Scientist: How does the starting design sit? It is a nanobody against the bacterial ribonuclease VapC.

Target sequence: MSRAVLDASALLALLNQEVGAEKVAPFLADAAISTVNLAEVVTRLALAGMPESAIREVLNVLPLETVLFDVEQSIEVGLLAPATRPSGLSLGDRVCLVLARRLDATAVTADQAWADIDAGVSVKLIR

Starting nanobody: QVQLVESGGGLVQPGGSLRLSCAASGSDSLILKMGWYRQAPGEQRESVASMGLIGNSTYADSVKGRFTISRDNAKNTVALQMNSLKPEDTAVYYCHALVLGGFLFLNYWGQGTQVTVSS

Structure prediction before any mutation:
Amino acid sequence: MSRAVLDASALLALLNQEVGAEKVAPFLADAAISTVNLAEVVTRLALAGMPESAIREVLNVLPLETVLFDVEQSIEVGLLAPATRPSGLSLGDRVCLVLARRLDATAVTADQAWADIDAGVSVKLIR
Amino acid sequence: QVQLVESGGGLVQPGGSLRLSCAASGSDSLILKMGWYRQAPGEQRESVASMGLIGNSTYADSVKGRFTISRDNAKNTVALQMNSLKPEDTAVYYCHALVLGGFLFLNYWGQGTQVTVSS
């Protein structure tokens, strides 16, 4: 129903079939990811030894809209830091939240630290 | 649309070893997980071992320390090294793949290969 924005942990849970993976798949019908969070995912695949050609194939098959990270999003991410600092959210986490807010979408994550964030965005915890 | 072809089964004495192999073909779809299930006569099919894209593996308690799963994502192959085989490992072993098809998980199975551990 609602549009989703995936953080890196949610997409990795799907790709690696971690606990909660089954909750991510339905969101793929209308999902987006920031290029910053995509870089985090690619980083993890590369560190696991996946060659570039295999990584590119995974990205090509995934039905995700990739959204470029721009200057306006950079400002919004920085401005979100005071409200999210006590919860320990990373830069990448704030990137995901900002994109979800901009798209009026649900932010989908495996990180329980997001449970208590009041960032004006619906959050779905997959585990 | 995904086809799985197993090889490597056979007859072996207790304490012996076998290596099962499985190759996946026939799809541009993303294979999220590959692994092995087994079924002995009169029993339910049970998971033996599996491996995800990033190399995370799971094993049934009964095979931990004796079996090792490996996966080659570039070739879409999975192998199961079975050491210290016991008569209770006798079963038909099935290759399994979990595939992301559009927005659904799809399960694909091989035809099975017989493993018999007997004196």

Colleague: Numbering runs sequentially along each chain, not by an antibody scheme. In CDR1, binder Leu30 and Leu32 meet target Val58, Val61, Leu15 and Gln17. CDR2 hydrogen-bonds to target Asn16, while CDR3 lays Leu100, Phe103 and Phe105 along a helical stretch including target Ala25 and Leu28. All the structures and outcomes we discuss are computed, from predictions judged at the interface, and none is measured.

Scientist: Take L32Y. The binder's leucine rests against target Leu15 and Gln17.

Colleague: The mutant scores below the baseline, our best design so far, and cannot be placed reliably. A bulky ring with a hydroxyl may not fit the leucine's space.

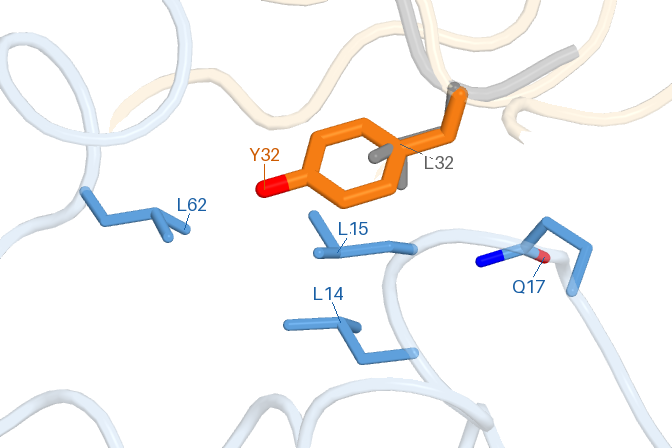
L32Y is overlaid on the earlier pose near target Leu15 and Gln17, with the old side chain gray, the new one orange and target residues blue. Throughout, dashed lines are the polar contacts of just the one model drawn; the text follows the consensus of the predictions, so the two can differ.

Scientist: What about N56R, in CDR2? The asparagine hydrogen-bonds to the backbone of target Asn16.

Colleague: The predicted effect is positive, making this the baseline. Arg56 bonds to Asn16 through its own backbone and reaches target Glu18. Binder Leu53 gains a backbone-to-backbone bond with target Leu15, although contacts with target Ala48 and Pro63 go. The longer side chain and a better-seated loop may explain the gain.

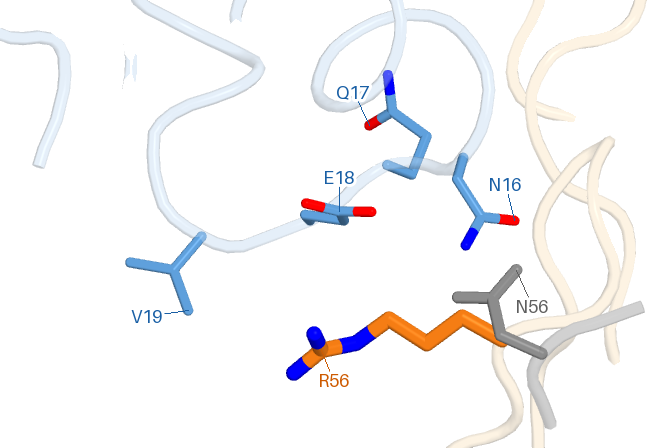
N56R is shown with target Asn16, Gln17 and Glu18.

Scientist: And K33T, where the CDR1 lysine touches target Gln17?

Colleague: It scores level with the baseline and isn't kept. Threonine also touches Gln17, binder Leu53 adds a backbone bond to target Asn16, and binder Phe103 regains target Pro63. Lysine's length and charge seem dispensable here.

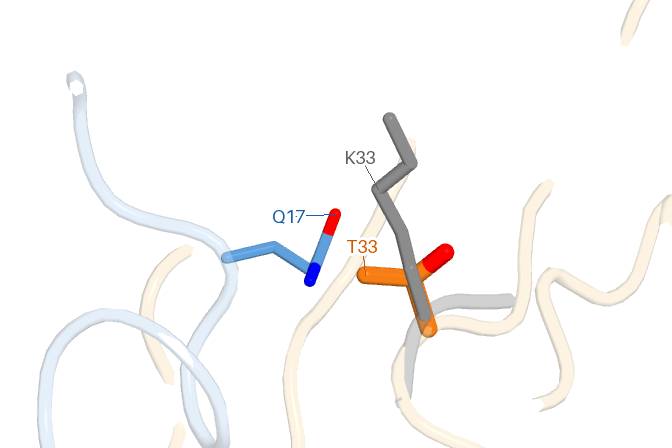
K33T is shown beside target Gln17.

Scientist: Now I54V with F105V. Binder Ile54 touches target Leu45 and Asn16, bonding to the latter through its backbone. Binder Phe105 covers target Leu14, Glu22 and Ala25.

Colleague: That mutant scores far below the baseline, with no dependable pose. Both edits shrink hydrophobic side chains and may leave gaps, but I can't divide the loss between them.

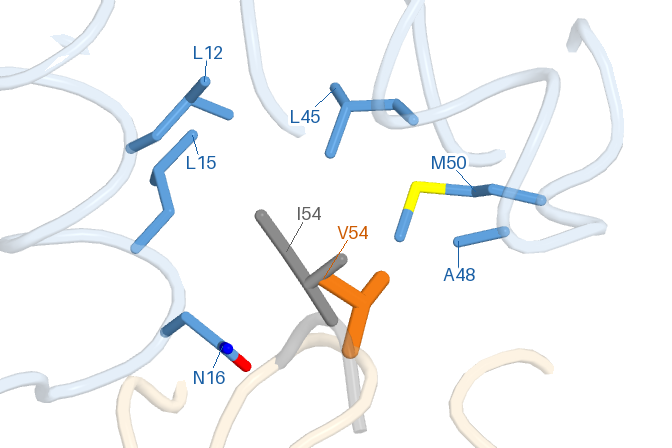
I54V is overlaid on the earlier pose near target Leu12, Asn16 and Leu45.

Scientist: How about G55E plus F103L? The binder's glycine makes a backbone bond to target Asn16, and its phenylalanine lies against target Leu28 and Ala29.

Colleague: The predicted effect is negative, and the binder's placement becomes uncertain. Glutamate could strain a turn suited to glycine, though the paired edits leave the cause open.

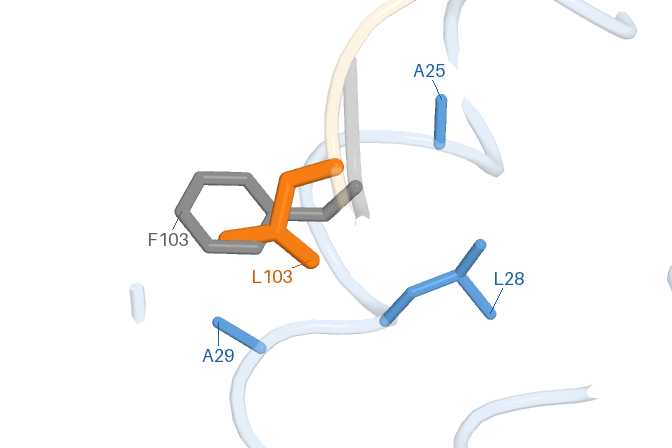
F103L is shown with target Ala25, Leu28 and Ala29.

Scientist: Then L30I with K33R, both in CDR1. The leucine contacts target Val61 and Leu62, the lysine Gln17.

Colleague: Together they land far below the baseline, without a trustworthy pose. Both look conservative, yet one moves a branch point and the other enlarges a charged tip. Either could disturb the fit.

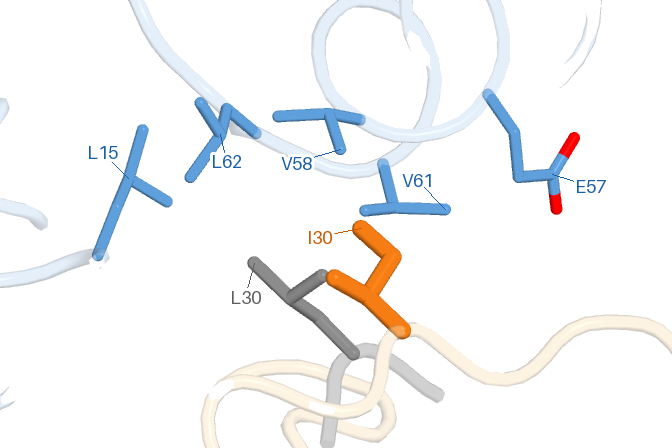
L30I is shown with target Val58, Val61 and Leu62.

Scientist: And L30I alone, at that same contact with target Val61 and Leu62?

Colleague: It scores below the baseline, again with the pose unresolved. Isoleucine branches nearer the backbone, which may suit this hydrophobic patch less well. The pair's larger drop suggests Arg33 adds a cost in that combination.

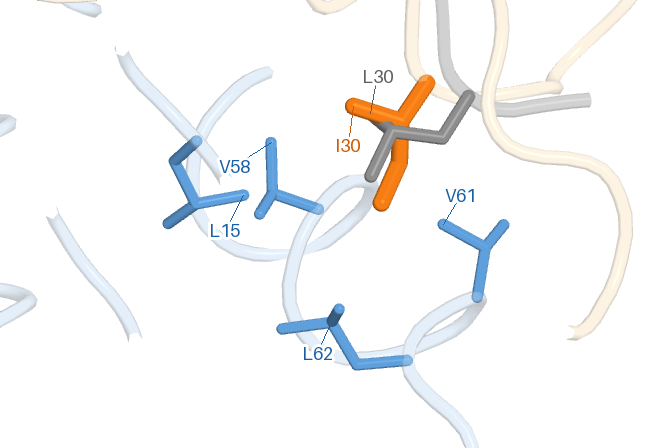
L30I is shown near target Leu15, Val61 and Leu62.

Scientist: What does F105L do? That CDR3 ring spans target Leu14, Glu22 and Ala25.

Colleague: Its predicted effect is negative, and no convincing pose emerges. Leucine is still hydrophobic, so the ring's broad, flat shape probably matters against these helices.

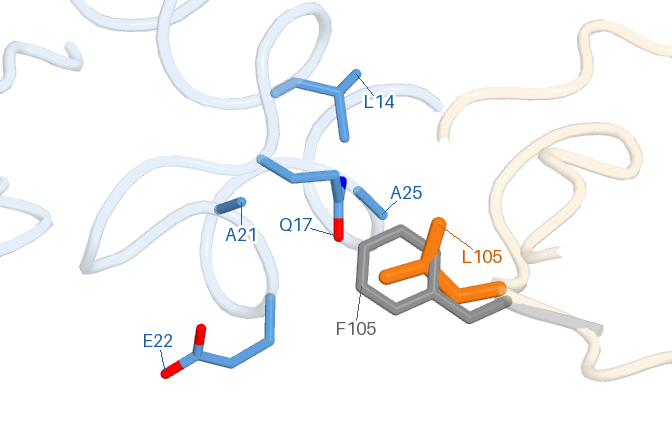
F105L is shown with target Leu14, Glu22 and Ala25.

Scientist: Consider G55D, replacing the binder glycine whose backbone bonds to target Asn16.

Colleague: The mutant falls below the baseline. Asp55 loses that bond and only grazes target Ala48. Binder Ile54 gains Ala48, but Leu53 loses its bond to target Leu15, and Lys33 and Arg56 leave target Gln17 and Glu18. An acidic side chain here seems to unseat the loop, which would fit the glutamate mutant too.

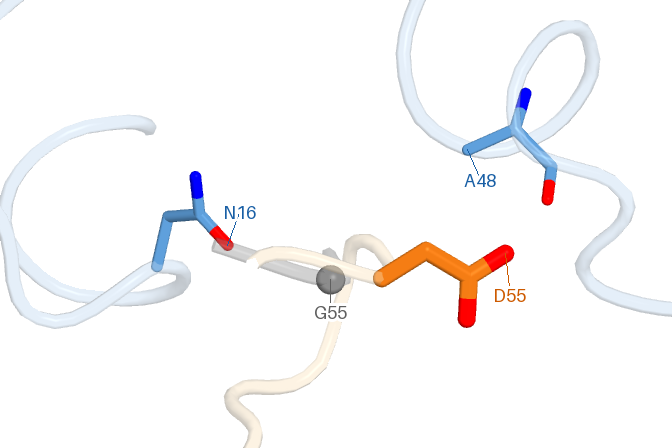
G55D is shown between target Asn16 and Ala48.

Scientist: What happens with L32H, at the binder leucine touching target Leu15 and Gln17?

Colleague: It scores far below the baseline, and the prediction settles on no clear pose. Like tyrosine, histidine brings a ring with polar character where an aliphatic side chain appears to fit better.

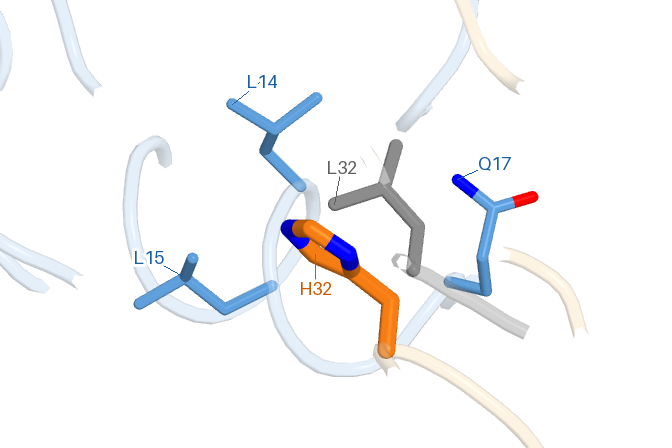
L32H is shown with target Leu14, Leu15 and Gln17.

Scientist: Now R56L with F103S. The binder's arginine touches target Glu18 and has a backbone bond to Asn16. Its phenylalanine meets target Leu28 and Ala29.

Colleague: The predicted effect is large and positive, so both edits enter the baseline. Leu56 keeps the Asn16 bond and Glu18 contact, suggesting neither needs a positive charge. Ser103 touches target Pro26 and Leu28. A small residue might let CDR3 settle more easily, but the contacts don't explain so big a gain or assign it to either edit.

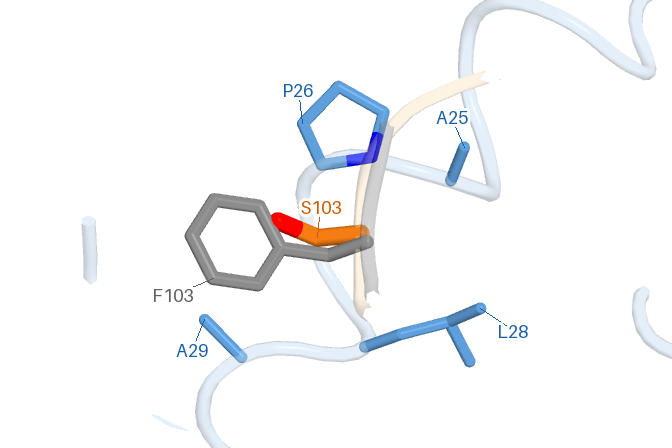
F103S is shown with target Pro26, Leu28 and Ala29.

Scientist: What about D28G and S29V? Neither CDR1 residue has a consistent target contact.

Colleague: This mutant scores above the baseline and replaces it. Both new residues just brush target Glu57 and Val61, and binder Leu53 gains a backbone bond to target Asn16. Removing a negative charge near Glu57 could help, as could reshaping the loop, but the edits aren't separated.

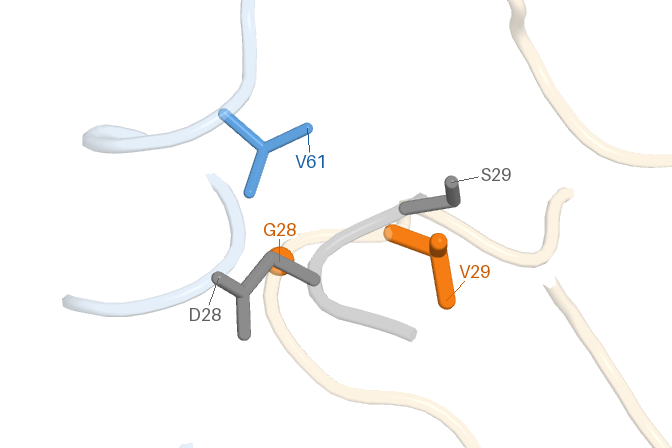
D28G and S29V are shown near target Val61.

Scientist: Take M34L with G52A. Binder Met34 makes no lasting target contact, and Gly52 only skims target Leu15 and Asn16.

Colleague: The predicted effect is negative. Leu34 stays out of contact, Ala52 presses on Asn16, and binder Ile54 gains Leu15. But binder Leu53 loses its backbone bonds to both, and Lys33 leaves target Gln17. The added methyl may displace CDR2, though Leu34 could also act from within the fold.

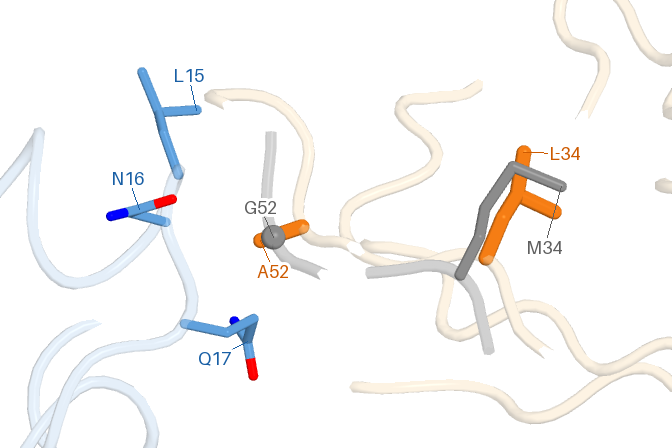
G52A and M34L are shown with target Leu15, Asn16 and Gln17.

Scientist: How does L30I fare with L56R? Binder Leu30 now touches target Val58, Val61 and Leu62. Leu56 has the Glu18 contact and the backbone bond to Asn16.

Colleague: The pair scores below the baseline. Ile30 keeps the same partners, and Arg56 keeps its own while adding a bond to the backbone of target Gln17. Meanwhile, binder Ser103 loses target Leu28, and Phe105 loses target Glu22. The binder may be shifting at CDR3's expense.

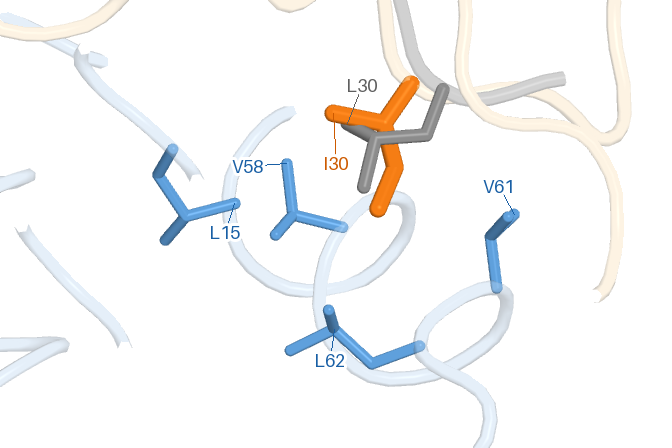
L30I is shown with target Val58, Val61 and Leu62.

Scientist: And L56R by itself, replacing the leucine at target Asn16 and Glu18?

Colleague: Again the predicted effect is negative. Arginine retains both contacts and adds the Gln17 bond, so the contacts alone don't explain it. Perhaps leucine offers nonpolar reach without the cost of restraining and desolvating arginine. This suggests Leu56 contributed to the earlier paired gain, while Ser103's share remains unknown.

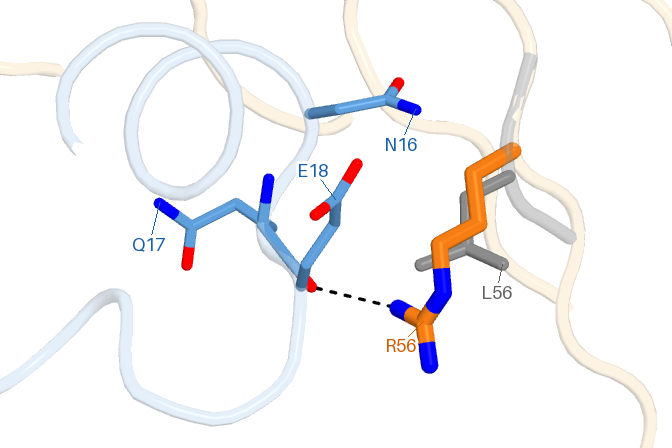
L56R is shown with target Asn16, Gln17 and Glu18.

Scientist: Which design is best overall?

Colleague: The one carrying D28G, S29V, N56L and F103S. It scores far above the start, with a confidently predicted interface.

Final nanobody: QVQLVESGGGLVQPGGSLRLSCAASGSGVLILKMGWYRQAPGEQRESVASMGLIGLSTYADSVKGRFTISRDNAKNTVALQMNSLKPEDTAVYYCHALVLGGSLFLNYWGQGTQVTVSS

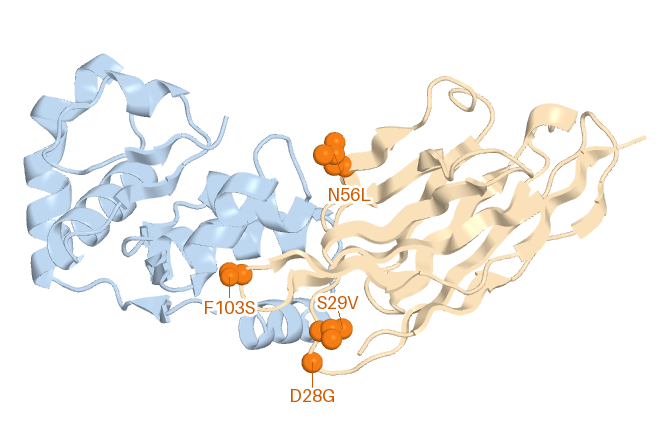
The final complex shows the target in pale blue, the binder in pale orange and the changed side chains as orange spheres.

Scientist: So what does this target want from a binder?

Colleague: The predictions favor a CDR2 whose backbone, from Leu53 through Leu56, hydrogen-bonds to target Asn16, with Leu53 also bonding to target Leu15. Keep glycine at binder position 55, and probably 52. At 56, leucine is preferred to arginine, and arginine to asparagine.

Around that anchor, they favor well-fitted hydrophobic side chains: binder Leu30 against target Val58, Val61 and Leu62, Leu32 against Leu15 and Gln17, and Phe105 across Leu14, Glu22 and Ala25. Binder Ile54 also contacts target Leu12 and Leu45. Position 33 tolerates threonine, while Ser103, Gly28 and Val29 have support only from paired edits.

They disfavor polar rings at 32, isoleucine at 30, acids at 55 and smaller aliphatic residues at 105. An extra hydrogen bond is no guarantee of stronger predicted binding.